Client: What surface does this minibinder cover on its target, an ATPase from Sphingomonas koreensis?

The target sequence is: MTPPEHAKFIVERRLPGSPAHAFRFWAEPDLKRIWTGCHADWEELENRFAFSPGAIESVRWRMPDGQEFAVRIHYFEILAAQRIVYAYDMALGGRCISVSLVTVEFVPADGETLMRFTEQAAFLDGSDSAARIAGTHEGFDRLVLLMAEAHNA

The 68-residue starting binder is: FYFYYIIFYLLLNASSEEEVERAVEELRKAKEGGFVRVIKELPETDDPEDYRKVARKALRYAYEERRR

The two are predicted to dock like this:
């Protein structure tokens, strides 16, 4: 039995617009879906948005190869335009592959926002943090592009 | 965001060329330029570890190029 691999990482991003603007992309279901969602040919099996302390958000997809992928998010603290604290797990084919605690912070920075994303993770299947860190950077690149378009519109 | 988490996970854990190609195709659809470049360098071999080496290189490249 492989022991869990634990990791902590921090990703910081300068985002266009105010902390309130950046916060919308976590708080509003239509905006969050765009940068967190999957490709169109993945079948969405469940998308239960819930964004309040104590709430549980759940999303599930079926990939083209038939495997199911799921994320379940438990929110602990939400301070509008300031901080979000949540835990989430990921499951592939019904098996939990990781569990994480996340802190997202938003700070004003010269007409923009500095967002700090801190994740503390347990990987339960012998994988390490490399894919998670790389995927976080790629996801936030998508978020930055989406926010730039929305801000200028 | 969750899309990249699972796609990169699959790239590292794929056991066949078909699985690697499928994961890479999903990433290519997401219009990420760095990974498209590495896709063209996929080996013509049956050895899954060769594909994992290419996938790890692509992840390192994307991660290091974006840490500015």
């Amino acid at each position: 039995m492989t022991p869990p691999e634990h990791a902590k990482f921090i990703v910081e991003r300068r985002l266009p617009g105010s902390p309130a603007h950046a916060f919308r992309f976590w708080a509003e279901p239509d905006l969050k879906r765009i940068w967190t969602g999957c490709h169109a040919d993945w079948e969405e099996l469940e998308n239960r948005f819930a964004f309040s302390p104590g709430a549980i958000e759940s999303v599930r997809w079926r990939m083209p190869d038939g495997q199911e992928f799921a994320v379940r998010i438990h929110y602990f603290e939400i301070l509008a335009a300031q901080r979000i604290v949540y835990a989430y797990d990921m499951a592939l084919g019904g098996r939990c592959i990781s569990v994480s605690l996340v802190t997202v912070e938003f700070v004003p920075a010269d007409g923009e926002t500095l967002m700090r994303f801190t994740e503390q993770a347990a990987f339960l299947d012998g994988s390490d943090s490399a894919a998670r860190i790389a995927g976080t950077h790629e996801g936030f690149d998508r978020l930055v592009l989406l926010m730039a378009e929305a801000h200028n519109a | 965001f969750y899309f990249y988490y699972i796609i990169f996970y699959l790239l590292l854990n794929a056991s066949s060329e078909e699985e690697v190609e499928r994961a890479v195709e999903e990433l290519r659809k997401a219009k990420e330029g760095g990974f498209v470049r590495v896709i063209k360098e996929l080996p013509e071999t049956d050895d899954p570890e060769d594909y994992r080496k290419v996938a790890r290189k692509a992840l390192r490249y994307a991660y290091e190029e974006r840490r500015r």

Consultant: Its first helix lies across a largely hydrophobic patch, including target Trp42, Phe69, Met90 and Leu92, and along the target helix bearing Ala131, Gly135 and Glu138. All structures and binding effects here are computed predictions, not measurements. Substitutions are always in the binder, and each variant is compared with the working design, the best so far.

Client: What about Phe1 to Gly, Phe3 to Tyr and Tyr63 to Val? Phe1 sits against target Trp35, Phe117 and Phe140, Phe3 against Cys38 and Trp42, and Tyr63 against Ile133.

Consultant: This ranks better and becomes the working design. Tyr3 adds target His39, while Gly1 only grazes the surface and Val63 loses steady contact. Tyrosine may suit that partly polar edge, but no substitution can be credited alone.

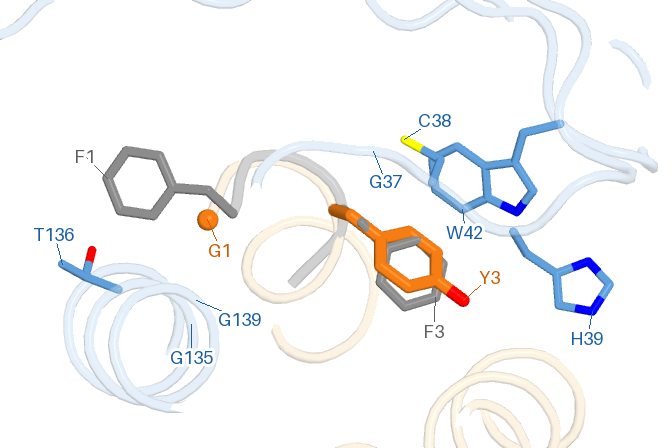
Phe1 to Gly and Phe3 to Tyr near target His39, Trp42 and Gly135, with old side chains gray, new ones orange and target residues blue. Dashes in these pictures mark polar contacts in a single prediction; some don't hold up in repeat predictions, and the text doesn't count them.

Client: Leu59, in the fourth helix, touches target Ala130 and Ala134. What does Leu59 to Ala do?

Consultant: It ranks about the same, so Leu59 stays. Alanine keeps only target Ala130, suggesting the extra reach matters little.

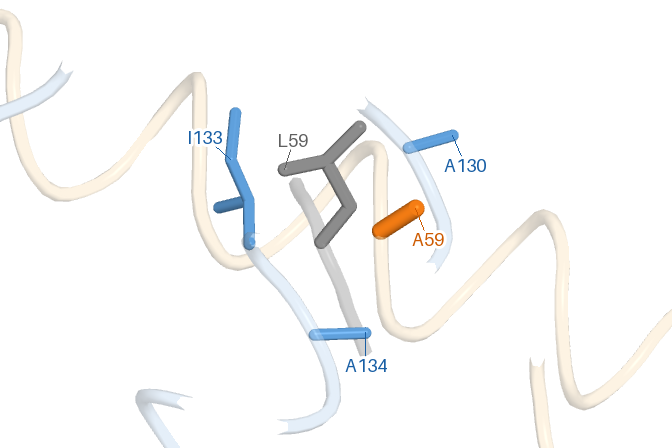
Leu59 to Ala beside target Ala130 and Ala134.

Client: And Ala62 to Thr, where alanine has no lasting contact?

Consultant: The ranking is essentially unchanged, and Ala62 remains. Threonine reaches target Ile133, Ala134 and His137, so added contact need not bring a gain.

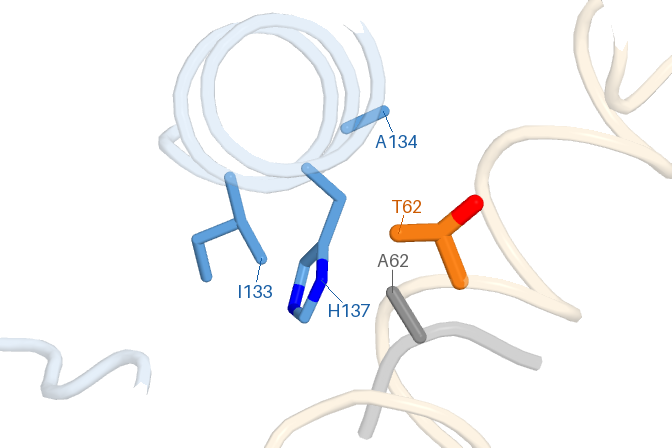
Ala62 to Thr near target Ile133, Ala134 and His137.

Client: How about Tyr3 to Phe, Leu10 to Tyr, Val36 to Asn and Val38 to Lys? Tyr3 meets target Cys38, His39 and Trp42, Leu10 brushes Met63 and Leu92, and both third-helix valines touch Glu138.

Consultant: That ranks far worse, with no reliable placement on the target. Contacts therefore cannot show which substitution is responsible.

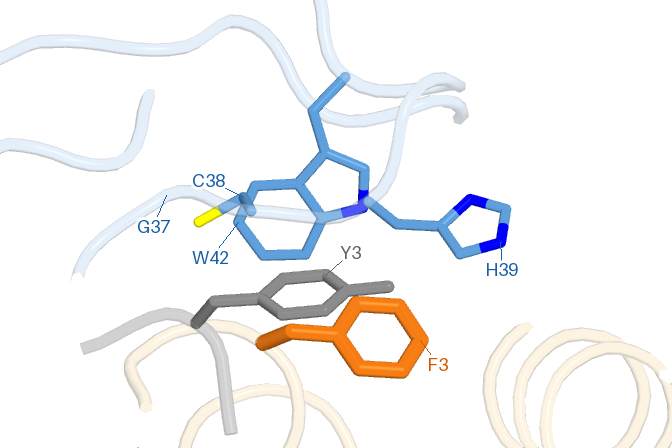
Tyr3 to Phe beside target Cys38, His39 and Trp42.

Client: Take Tyr3 to Arg, Leu12 to Ala and Val36 to Pro. The old residues touch target Trp42, Ala131 (lightly) and Glu138, respectively.

Consultant: This also ranks far worse, and its docking is uncertain. Losing the ring could hurt, as could putting proline in a helix.

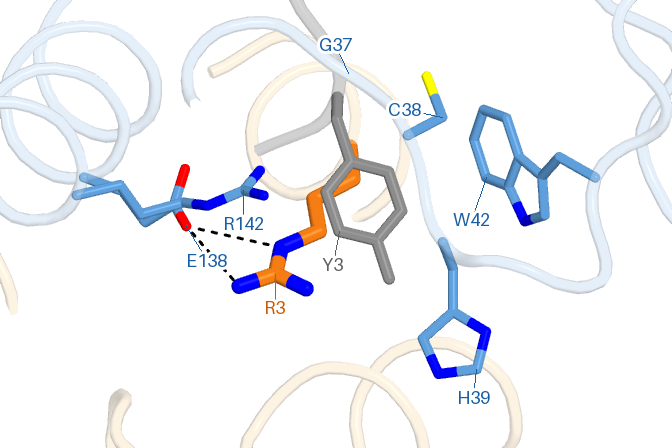
Tyr3 to Arg near target His39, Trp42 and Glu138.

Client: What of Tyr3 to Thr, Tyr9 to Met and Leu10 to Trp, all in the first helix? Tyr9 rests on target Leu92 and Ile97 and hydrogen-bonds to Asp125.

Consultant: The variant ranks far worse and has no dependable bound model. Methionine lacks the hydroxyl for that bond, which is one possible cause.

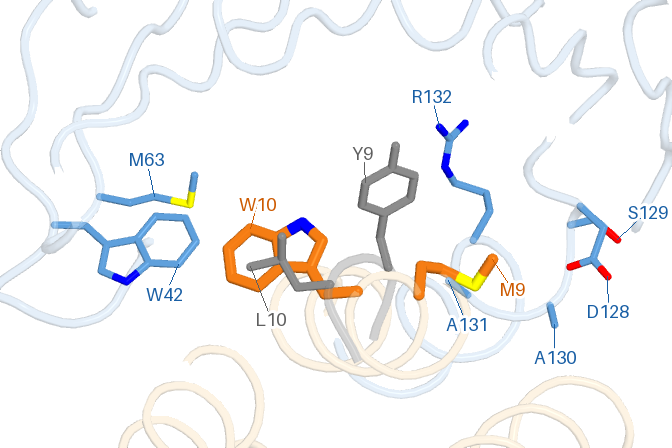
Tyr9 to Met and Leu10 to Trp, overlaid on the earlier pose, near target Trp42, Met63 and Arg132.

Client: And Tyr3 to Phe, beside target His39, with Phe35 to Thr and Val36 to Ile? Phe35 skims target Glu138, which Val36 also contacts.

Consultant: It ranks worse. The binder's position is unresolved, so I cannot separate the lost hydroxyl from the third-helix changes.

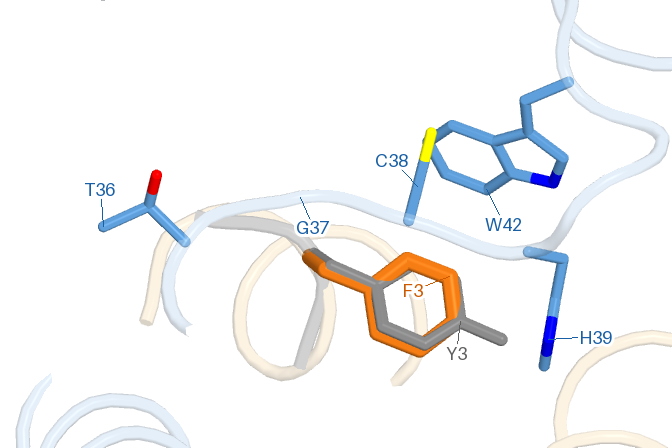
Tyr3 to Phe near target Thr36, His39 and Trp42.

Client: Tyr5 lies among target Met90, Ile97, Ala131 and Arg132, hydrogen-bonding to that arginine. What about Tyr5 to Leu alone?

Consultant: It ranks far worse, without a trustworthy pose. Hydrophobicity alone seems insufficient; the site probably needs tyrosine's long, flat shape, its hydroxyl, or both.

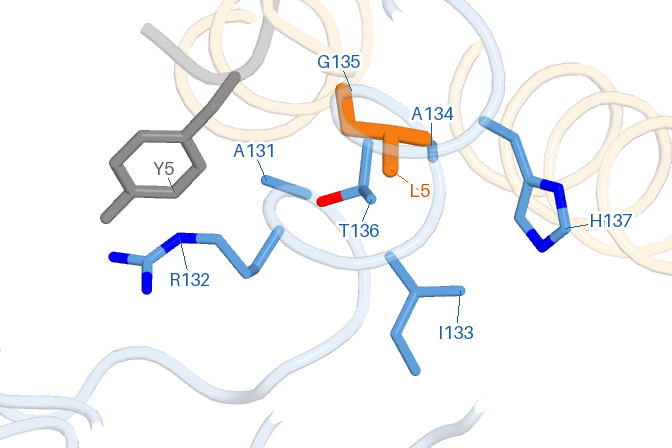
Tyr5 to Leu, overlaid on the earlier pose, near target Ala131, Arg132 and Thr136.

Client: Consider Ile6 to Val, Ala55 to His and Arg66 to Val. Ile6 presses on target Trp42 and Phe69, Ala55 has no stable partner, and Arg66 grazes target Ile10.

Consultant: Together they rank worse, and the placement is unclear. Valine may underfill the space by those rings, though the other substitutions could contribute.

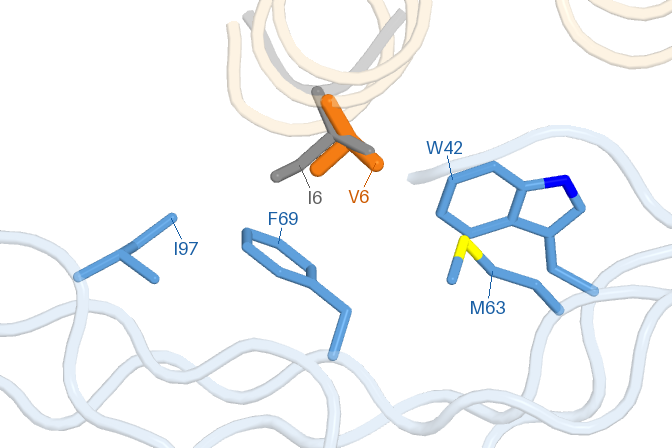
Ile6 to Val near target Trp42, Met63 and Phe69.

Client: What does Tyr3 to Ile do by itself, at target Cys38, His39 and Trp42?

Consultant: It ranks worse, with no convincing docked structure. This isolates the position and suggests that a branched aliphatic group replaces the polar-tipped ring poorly.

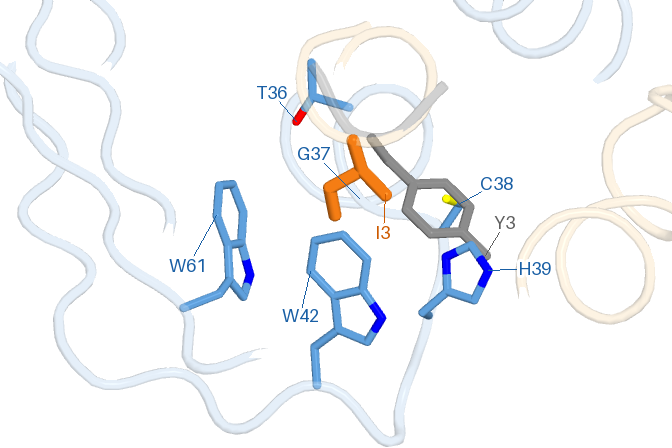
Tyr3 to Ile beside target Cys38, His39 and Trp42.

Client: Val38 touches only target Glu138. How does Val38 to Met fare?

Consultant: It ranks better and joins the working design. Methionine reaches target Ala134, His137 and Glu138, and its backbone hydrogen-bonds to Glu138. The longer, flexible side chain probably settles more easily along that helix.

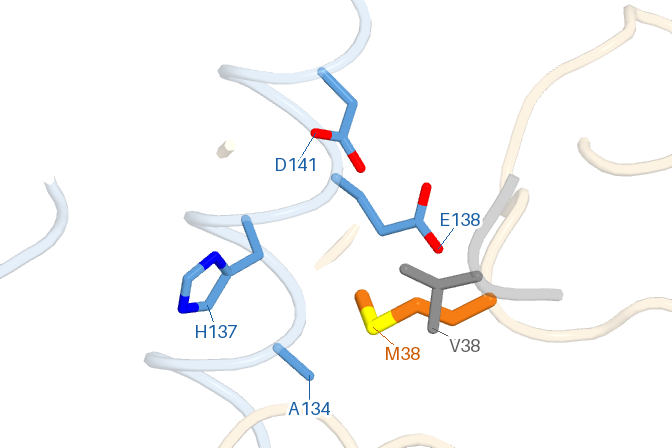
Val38 to Met beside target Ala134, His137 and Glu138.

Client: What about Ile6 to Met, Val36 to Lys and Met38 to Leu? Ile6 contacts target Trp42 and Phe69, while the other two now make backbone hydrogen bonds to Glu138.

Consultant: The combination ranks worse. Met6 adds target Met63 and Leu92, but binder positions 36 to 38 lose their bonds to Glu138, which may outweigh the added packing.

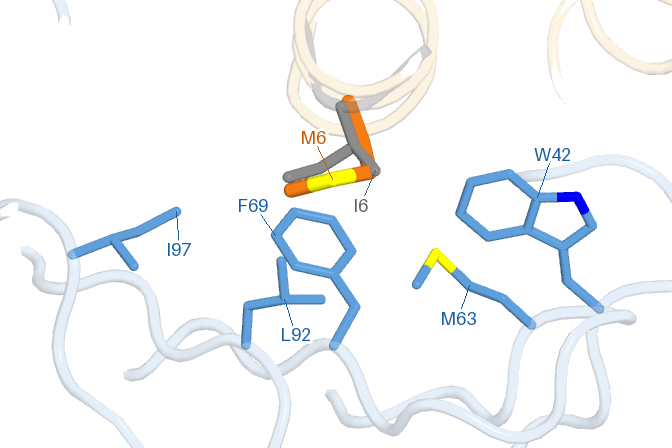
Ile6 to Met among target Trp42, Met63, Phe69 and Leu92.

Client: And Tyr4 to Trp, Tyr5 to His and Phe35 to Trp? Tyr4 covers target Gly135, Glu138 and Gly139, Tyr5 occupies its site by Met90, and Phe35 now touches Arg142.

Consultant: That ranks far worse. His5 loses target Ile97 and Ala131, Trp4 loses Gly139, and Trp35 makes only glancing contacts. The smaller ring at position 5 is a plausible cause, given the leucine result.

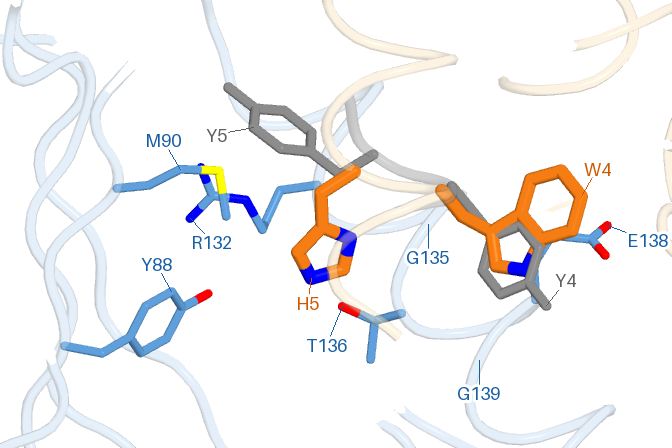
Tyr5 to His and Tyr4 to Trp near target Met90, Arg132 and Glu138.

Client: Suppose Tyr3 to Asp comes with Leu59 to Val and Arg66 to Trp. Tyr3 adjoins target Trp42, Leu59 covers Ala130, Ala131 and Ala134, and Arg66 now touches His137 and forms a salt bridge with Asp141.

Consultant: It ranks far worse and cannot be placed reliably. Removing both the tyrosine ring and the bridging charge may be responsible.

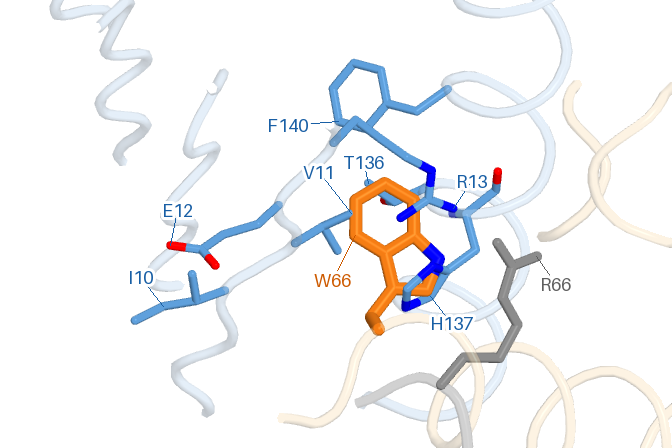
Arg66 to Trp, overlaid on the earlier pose, near target Arg13 and His137.

Client: How about Tyr5 to Ser, Leu10 to Ser, Arg37 to Gln and Arg66 to Gln? Their target partners include Met90, Met63 (faintly), Glu138 and Asp141, respectively.

Consultant: This ranks far worse, again without a settled pose. Serine probably leaves the Tyr5 site unfilled, although that effect is not isolated.

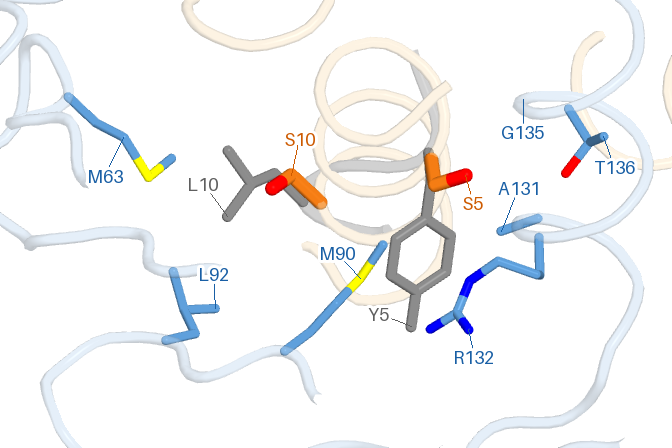
Tyr5 to Ser and Leu10 to Ser near target Met63, Met90 and Arg132.

Client: And Tyr3 to Glu, Ile6 to Leu, Arg37 to Thr and Arg66 to Leu? The first two share target Trp42, Arg37's backbone bonds to Glu138, and Arg66 pairs with Asp141.

Consultant: The set ranks far worse. Its geometry is too uncertain for contacts to explain why.

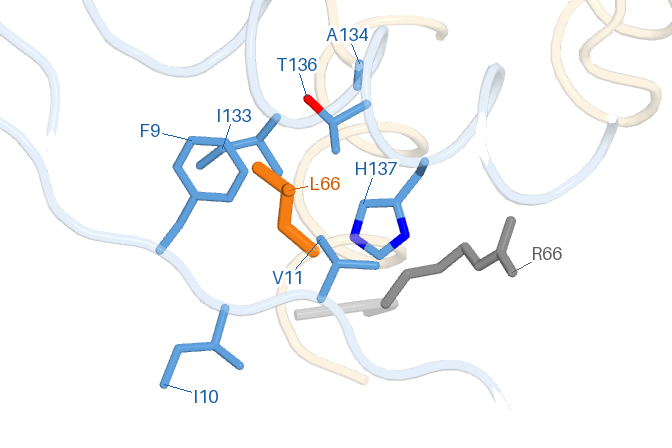
Arg66 to Leu, overlaid on the earlier pose, near target Ile10, Ile133 and His137.

Client: What of Tyr4 to Leu, Phe35 to Ile, Arg37 to Asp and Met38 to Ile? Phe35 leans on target Arg142, and the others all contact Glu138.

Consultant: It ranks about level, so the working design stands. Leu4 keeps target Gly135 and Glu138, Ile35 brushes Glu138, and Asp37 and Ile38 have no steady contact. The contacts do not explain why these losses are tolerated.

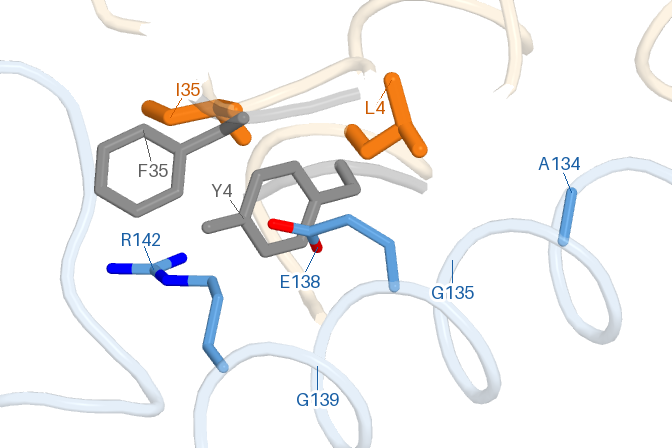
Tyr4 to Leu and Phe35 to Ile near target Gly135, Glu138 and Arg142.

Client: Take Ile6 to Leu, Leu10 to Phe, Arg22 to Lys and Val36 to Glu. Ile6 meets target Trp42 and Phe69, Leu10 skims Met63 and Leu92, Arg22 pairs with Asp65, and Val36 holds Glu138.

Consultant: That ranks far worse. Leu6 and Lys22 keep those partners and Phe10 packs more fully, but Glu36 loses contact and Tyr4 leaves target Gly135 and Gly139. Repulsion between binder Glu36 and target Glu138 may contribute.

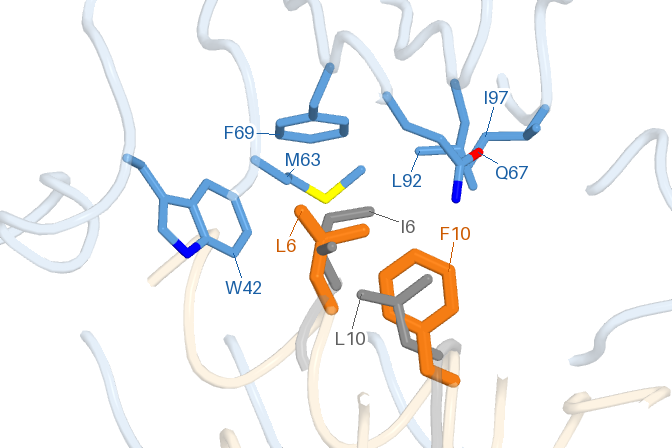
Ile6 to Leu and Leu10 to Phe near target Trp42, Met63, Phe69 and Leu92.

Client: What about Glu26 to Lys, Phe35 to Ile, Arg60 to Glu and Arg68 to Gln? Glu26, in the second helix, hydrogen-bonds to target Trp42 but sits near the like-charged Asp41. Phe35 touches target Arg142, Arg60 has no regular partner, and Arg68 pairs with target Glu12.

Consultant: This ranks better, and all four enter the working design. Lys26 touches target Met63 and forms a salt bridge with Asp65, which binder Arg22 no longer packs against. Ile35 contacts target Ala134 and Glu138, bonding to the latter through its backbone. Glu60 and Gln68 make no steady contact. Improved charge matching may help, but no substitution is isolated.

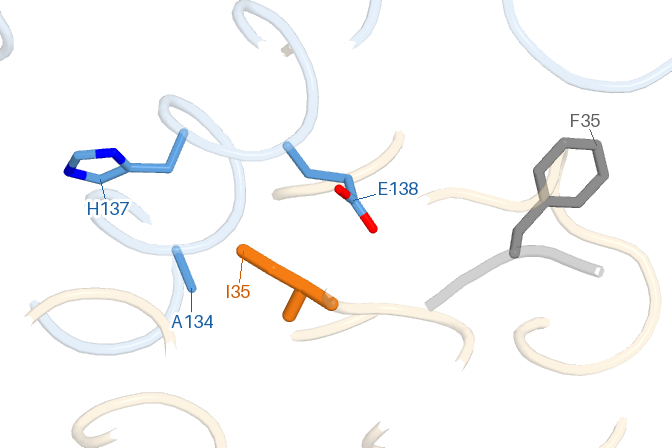
Phe35 to Ile near target Ala134, His137 and Glu138, with the old binder overlaid on the new pose.

Client: Which design is best overall?

Consultant: That one, which ranks far better than the start and has a confidently predicted interface. It carries Gly1, Tyr3, Lys26, Ile35, Met38, Glu60, Val63 and Gln68.

Its sequence is: GYYYYIIFYLLLNASSEEEVERAVEKLRKAKEGGIVRMIKELPETDDPEDYRKVARKALEYAVEERRQ

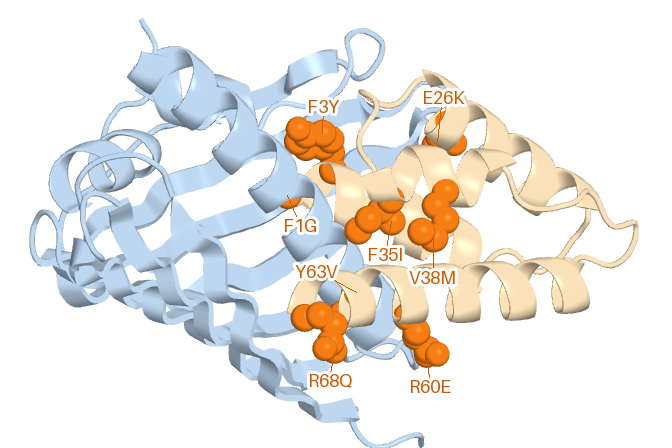
The final complex, with the target pale blue, the binder pale orange and side chains that differ from the start as orange spheres.

Client: So what does this target want from a binder?

Consultant: The predictions favor an aromatic-rich first helix, most clearly Tyr5 against target Met90 and Arg132, and Tyr3 against Cys38 and Trp42. Support for Ile6 by target Phe69, and Tyr9 bonded to Asp125, comes only from combined substitutions.

They also favor a third helix that offers backbone hydrogen bonds to target Glu138, with aliphatic side chains at binder positions 35 and 36. Met38 helps when introduced, though it is not among the final contacts. Around the rim, binder Lys26, Lys29, Arg56 and Arg66 pair with target Asp65, Asp41, Asp128 and Asp141, respectively.

The predictions argue against replacing Tyr3 or Tyr5 and, less certainly, against polar residues or proline at binder position 36. Small changes in packing at positions 59 and 62 appear to gain nothing.